Interviewer: Which surface does the binder cover on this target, an HPt domain-containing protein from a Crocinitomicaceae bacterium?

The target sequence: MSGNDQEFINEFLQLFIKNNREYLKEMNQAFELKNWAQVKFCAHKIKPSIMVIHAEALNQPILDLNEFAGKQENLEKIPSLMGLLNTKLPVIFNALKDEIK

The starting minibinder, 72 residues long: SPLEGFYKKLVEEGIVSEKDAEEIKGKFLDAAKNPDEASPEELREAIEFVEKLLEESPSESLRLMLEYLKSA

Computed backbone of the complex, before any changes:
Amino acid sequence: MSGNDQEFINEFLQLFIKNNREYLKEMNQAFELKNWAQVKFCAHKIKPSIMVIHAEALNQPILDLNEFAGKQENLEKIPSLMGLLNTKLPVIFNALKDEIK
Amino acid sequence: SPLEGFYKKLVEEGIVSEKDAEEIKGKFLDAAKNPDEASPEELREAIEFVEKLLEESPSESLRLMLEYLKSA
Repeated sequence: MSGNDQEFINEFLQLFIKNNREYLKEMNQAFELKNWAQVKFCAHKIKPSIMVIHAEALNQPILDLNEFAGKQENLEKIPSLMGLLNTKLPVIFNALKDEIK
Repeated sequence: SPLEGFYKKLVEEGIVSEKDAEEIKGKFLDAAKNPDEASPEELREAIEFVEKLLEESPSESLRLMLEYLKSA
């Protein structure tokens, strides 16, 4: 049981990190191209992961990013939201990586 | 508990408050690891997250874990 528990945790964290790192990369590419529909999609895919780990400081930023890109409103605020995610998500990924045995 | 070190780092980085970290630390993965000790809500959250991961990335070990969680 204990070996299976650690294998489960490791795979959990590996997939969490992999999937969200890829969505963040795709979102940055979409932002550079002003592809707001794709920015919205990537934010939508990242949002559940922020919520499940209770990264509370990112709750409103990810919701705002999804809404602003989706409605194409407050677009001038998107660069700072992207900057915050590009700063804080790697911190989360690295902290989770340290939990992999 | 799993992830205690993780939330300590998140508090240091201002991503989670100290209060929230004390209330949250390890609950999700603790429930996934020890379902007999988890509340019904903790089990539901663990099941939903594993289902999300499987939708995006097939994994035999996560599929078996999902079956285990649902049997608790």

Designer: A mostly helical, hydrophobic face edged with charges. It runs from the target's Phe8 and Phe12, across Val52 and Ile53, to Ile92 and Leu96. All structures and outcomes here are computed, not measured.

Interviewer: The starting design is the incumbent, the best so far, and every swap is in the binder. Does Leu10Ala/Glu56Trp improve binding, or is it a liability?

Designer: It's a predicted liability, with no reliable pose. Alanine shortens a side chain resting on target Ile92, and tryptophan cannot keep Glu56's salt bridge to target Lys45. Either could matter.

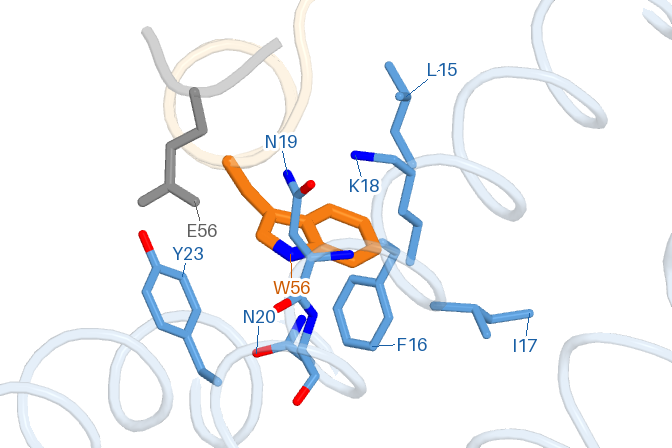
Glu56Trp overlaid on the incumbent's pose near target Asn19 and Tyr23, with the old side chain gray, the new one orange and target residues blue. The close-ups each come from a single predicted structure, whose polar contacts are dashed; some don't hold up in repeat predictions, and the text doesn't count them.

Interviewer: How would binding shift with Val16Leu/Glu56Gln?

Designer: It would likely weaken. Val16 only grazes the target. Glutamine keeps Glu56's shape but lacks the charge that pairs with target Lys45. That may be the cost, but this candidate's placement is too uncertain to tell.

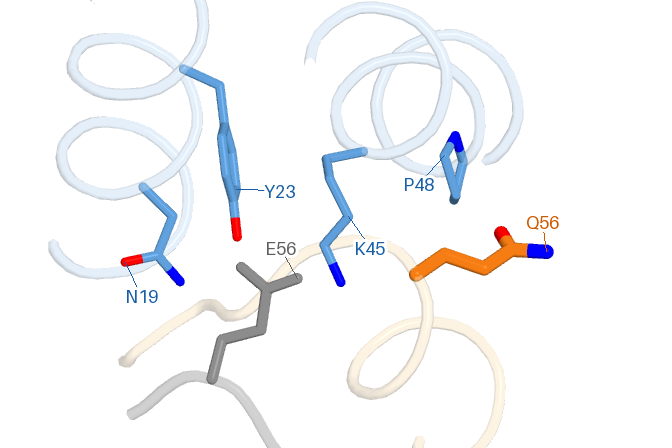
Glu56Gln overlaid on the incumbent's pose near target Tyr23 and Lys45.

Interviewer: What happens to affinity with Lys9Tyr/Ser57Ala?

Designer: Predicted affinity falls. No trustworthy pose emerges, but the new side chains cannot reproduce two polar links: Lys9's salt bridge to target Asp98 and Ser57's hydrogen bond to target Asn19.

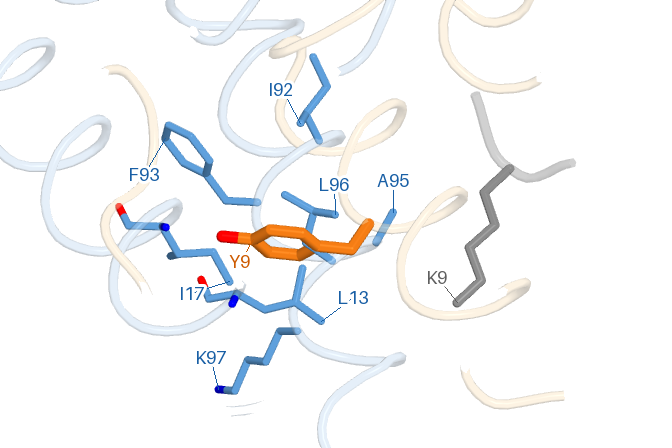
Lys9Tyr overlaid on the incumbent's pose near target Ala95 and Leu96.

Interviewer: Is Tyr7Met/Glu13Ile a help or a liability?

Designer: A predicted liability, with the pose unresolved. Tyr7 lies against target Ile53 and hydrogen-bonds to its backbone, and methionine has no hydroxyl to offer. Isoleucine also removes an acid beside target Lys88.

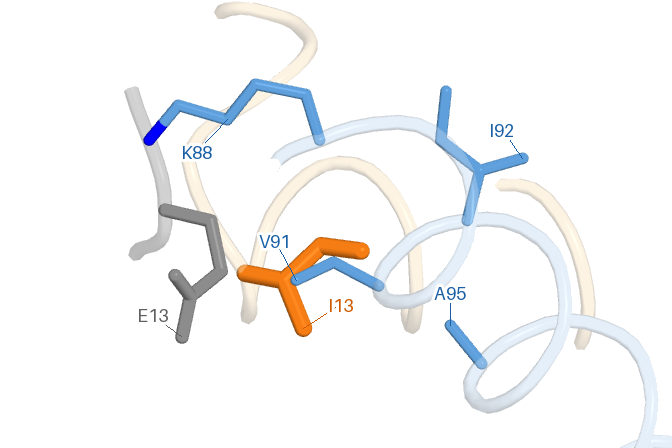
Glu13Ile overlaid on the incumbent's pose near target Lys88 and Val91.

Interviewer: How would binding respond to Lys9Phe/Leu62Phe?

Designer: It would likely weaken. Leu62 nestles among the target's Phe8, Glu11, Phe12 and Leu15, where a ring may be too bulky, and Lys9's salt bridge goes too. Without a dependable pose, these remain guesses.

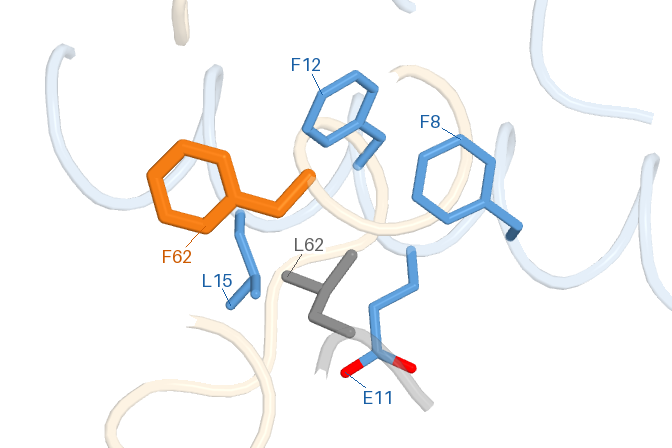
Leu62Phe overlaid on the incumbent's pose near target Phe8, Phe12 and Leu15.

Interviewer: Where does affinity go with Ile24Leu/Tyr68Phe?

Designer: Down, in the prediction, and the pose is uncertain. Ile24 leans on target His54, while Tyr68 just brushes target Met1. Both swaps are conservative, and the contacts don't explain the result.

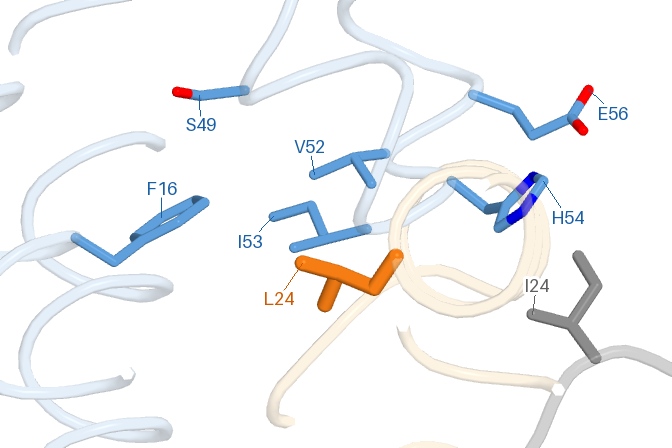
Ile24Leu overlaid on the incumbent's pose near target Ile53 and His54.

Interviewer: Does Leu10Lys/Tyr68Glu help or hurt?

Designer: It's predicted to hurt, leaving no convincing pose. Lysine brings a charge to where Leu10 meets the hydrophobic target Ile92, a plausible penalty, though the new glutamate could share the blame.

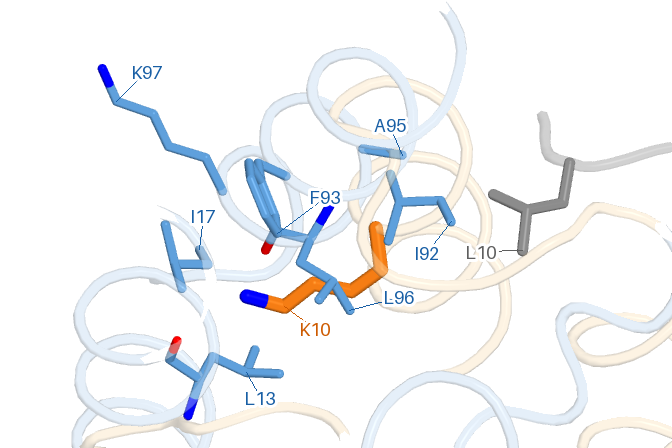
Leu10Lys overlaid on the incumbent's pose near target Ile92 and Leu96.

Interviewer: How would binding shift with Phe49Tyr/Tyr68Arg?

Designer: It would probably strengthen. Tyr49, in the binder's fourth helix, keeps the ring contacts with target Phe12, Phe16 and Val52, adds Pro48, and hydrogen-bonds to Ser49. Arg68 turns a marginal position into a salt bridge with target Asp5. Binder Glu45 also gains a hydrogen bond to target His54. Either swap could be responsible, and both enter the new incumbent.

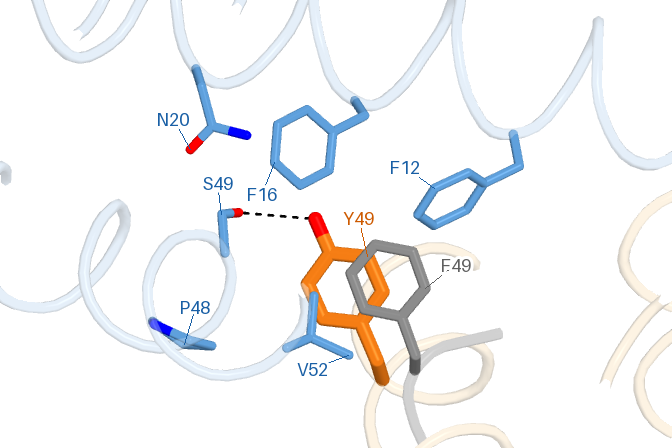
Phe49Tyr among target Phe12, Phe16, Ser49 and Val52.

Interviewer: What happens to affinity with Lys33Phe/Ser59Asn?

Designer: Predicted affinity rises sharply. In the binder's third helix, Lys33 rests on target Ile9 alone, whereas Phe33 reaches Phe8, Ile9 and Phe12, a greasy patch that should suit a ring. Asn59 gives up serine's hydrogen bond to target Glu11 and only skims the surface. The pose also shifts, bringing binder Phe28 onto target His54 and letting Tyr49 bond to the backbone of target Met51. The gain may therefore reach beyond one side chain. This becomes the incumbent.

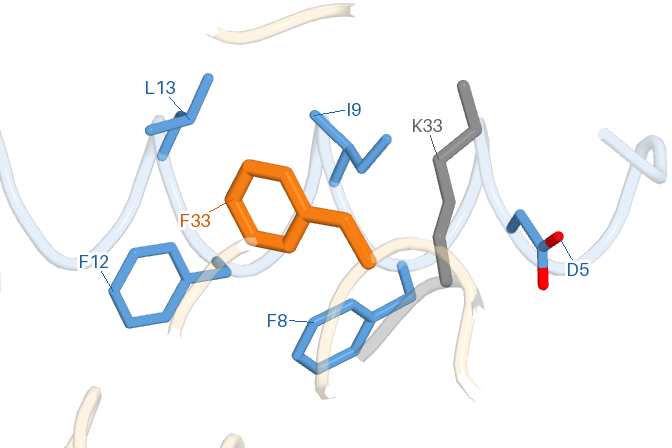
Lys33Phe beside target Phe8, Ile9 and Phe12.

Interviewer: Is Phe6Gln/Phe33Asn an improvement or a liability?

Designer: A large predicted liability. Phe6, in the binder's first helix, sits among target Ile53, Ile92, Ala95 and Leu96, and glutamine loses both isoleucines. Asn33 hardly reaches the patch that Phe33 covers. Polar amides seem poor substitutes for rings on these hydrophobic surfaces.

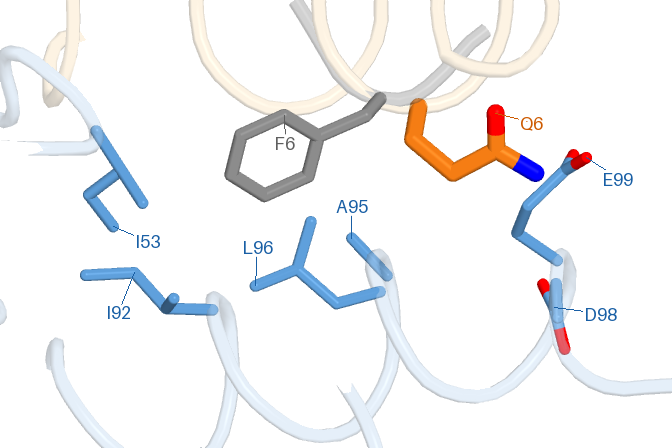
Phe6Gln near target Ile53, Ile92, Ala95 and Leu96.

Interviewer: What would Lys9Ile/Lys25Gln do to binding?

Designer: Probably strengthen it. By now Lys9 has no salt bridge and simply rests on target Ala95, as does isoleucine. Position 25, in a binder loop, makes no lasting contact either way. Binder Glu13 gains a salt bridge to target Lys88, while binder Leu29 leaves target Ile53. The swapped residues' own contacts don't explain the gain, but both join the incumbent.

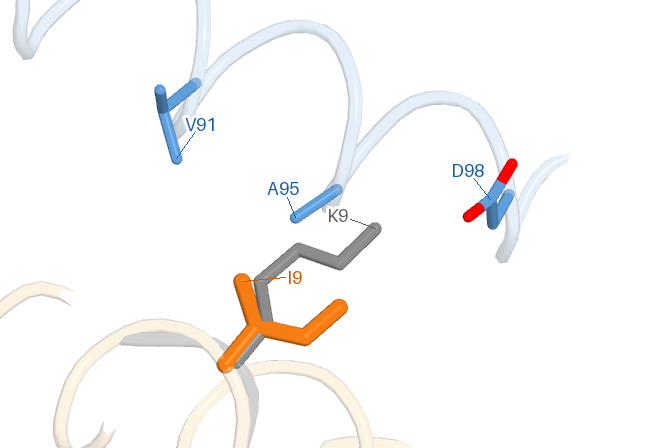
Lys9Ile near target Val91, Ala95 and Asp98.

Interviewer: How does affinity fare with Phe6Trp/Glu56Asn?

Designer: It's predicted to fall steeply. Tryptophan picks up target Glu99 but loses Ile92, so a larger ring need not fit better. Binder Glu56 now pairs with target Lys47, and the shorter, neutral asparagine forfeits that bridge. The pose moves as well, taking binder Phe28 off target His54.

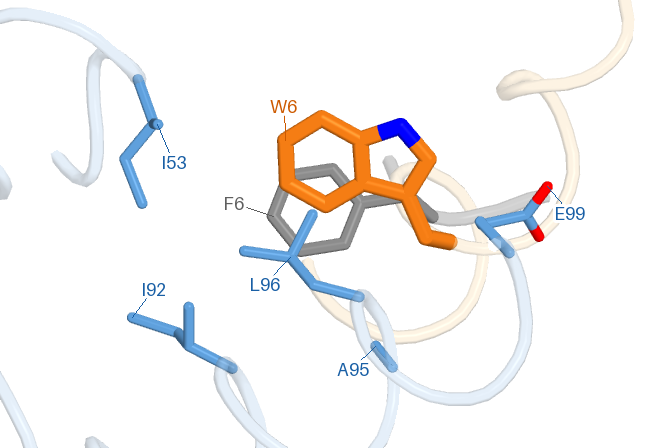
Phe6Trp near target Ile53, Ile92, Leu96 and Glu99.

Interviewer: Does Tyr7Arg/Phe33Asn improve binding, or is it a liability?

Designer: It's a large liability in the prediction. Arginine keeps neither Tyr7's packing on target Ile53 nor its bond to that backbone. Asn33 lets go of target Phe12 and Leu13 and merely grazes Phe8 and Ile9. Both candidates carrying Phe33Asn fare much worse, which suggests the ring matters, though each has a second swap.

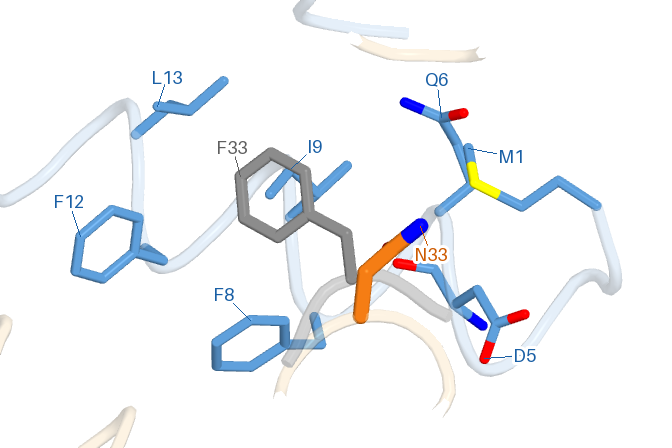
Phe33Asn near target Phe8, Ile9, Phe12 and Leu13.

Interviewer: How would binding shift with Leu53Phe/Glu56Leu?

Designer: It would likely weaken. Phe53 meets the same target residues as leucine: Pro48, Met51 and Val52. Leu56 lies against target Lys47 and Pro48 and makes a backbone hydrogen bond to His44, but the salt bridge is gone. Binder Phe6 also slips off target Ile53. The new contacts apparently don't repay the losses.

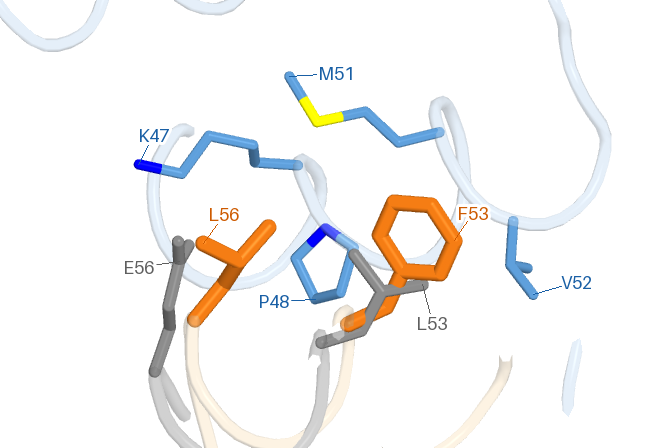
Leu53Phe/Glu56Leu beside target Lys47, Pro48, Met51 and Val52.

Interviewer: What happens to affinity with Glu13Asp/Tyr49Asp?

Designer: Predicted affinity falls. Asp13 retains glutamate's contacts with target Lys88 and Val91. Asp49, however, loses the tyrosine's packing on target Met51 and His54 and its hydrogen bond to the Met51 backbone. That makes position 49 the likelier cause.

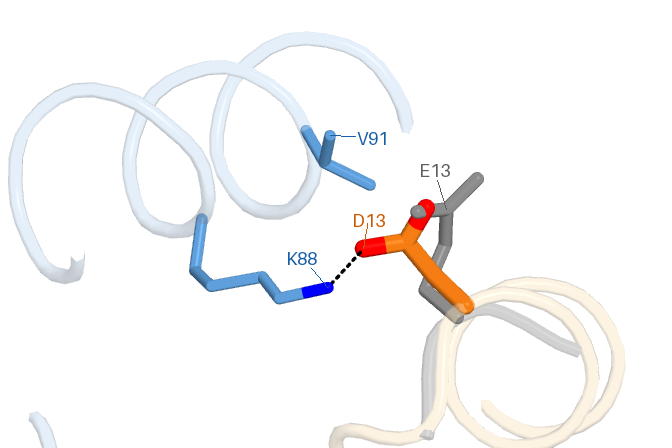
Glu13Asp beside target Lys88 and Val91.

Interviewer: Is Leu64Tyr/Arg68Lys a gain or a liability?

Designer: A predicted liability. Leu64 touches only target Glu11, and tyrosine adds Phe8, Phe12 and Leu15. But Lys68, despite its charge, misses arginine's salt bridge to target Asp5. Binder Leu29, Ala32 and Phe33 each lose a contact on that same target helix, so the tyrosine may be displacing its neighbors.

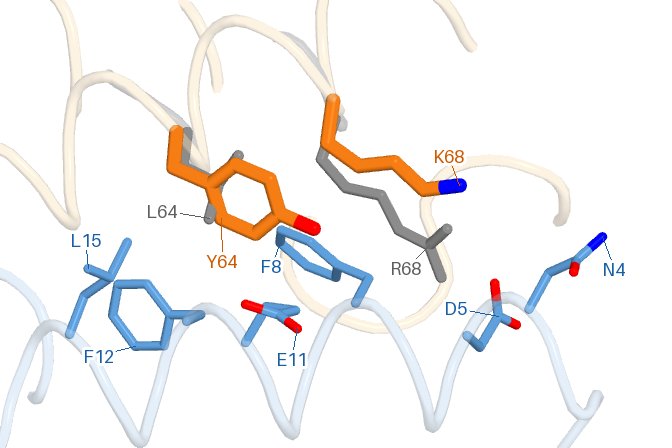
Leu64Tyr/Arg68Lys near target Asp5, Phe8, Glu11 and Phe12.

Interviewer: How would binding respond to Phe6Pro/Glu56Trp?

Designer: It would likely weaken. Proline, small and awkward within a helix, loses target Ile53, Ile92 and Leu96. Trp56 spreads over target His44, Lys47 and Pro48 and hydrogen-bonds to His44, at the price of the salt bridge. Those additions don't appear to compensate.

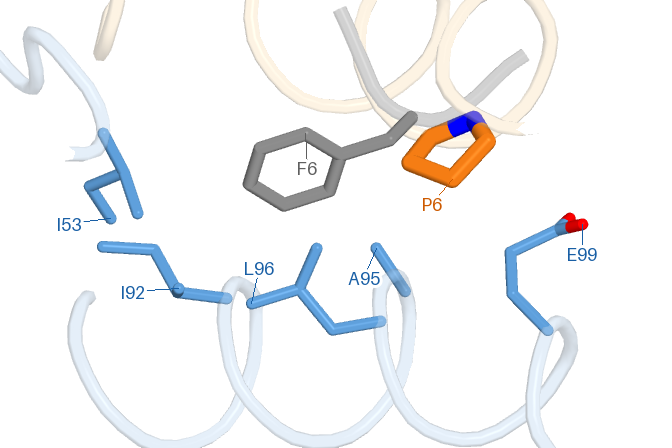
Phe6Pro near target Ile92, Ala95, Leu96 and Glu99.

Interviewer: Which design comes out best overall?

Designer: The one carrying Lys9Ile/Lys25Gln/Lys33Phe/Phe49Tyr/Ser59Asn/Tyr68Arg. It is predicted to bind far better than the start, with a confidently modelled interface.

Its sequence: SPLEGFYKILVEEGIVSEKDAEEIQGKFLDAAFNPDEASPEELREAIEYVEKLLEESPNESLRLMLERLKSA

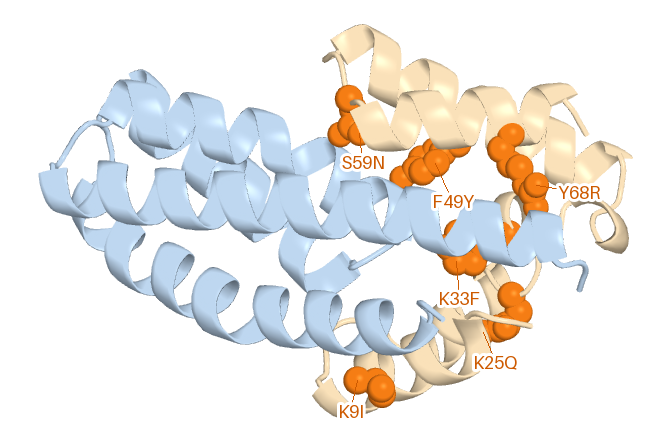
The final complex, with the target pale blue, the binder pale orange and side chains that differ from the start as orange spheres.

Interviewer: What does this target want from a binder?

Designer: The predictions favor a phenylalanine on each of two hydrophobic patches. Binder Phe6 covers target Ile53, Ile92, Ala95 and Leu96, with Leu10 alongside, and binder Phe33 covers target Phe8, Ile9, Phe12 and Leu13. Between them, binder Leu53, Leu62 and Met65 supply aliphatic packing around target Val52. Tyrosines at binder positions 7 and 49 both pack and hydrogen-bond to the target backbone, at Ile53 and Met51.

Around the edge, the predictions favor matched charges: binder Glu13 with target Lys88, binder Glu56 with target Lys47, and binder Arg68 with target Asp5. They argue against small polar or charged replacements for the rings, against neutralizing binder Glu56, and against adding bulk merely to touch more of the target. Since every candidate pairs two swaps, each single-position preference remains an inference.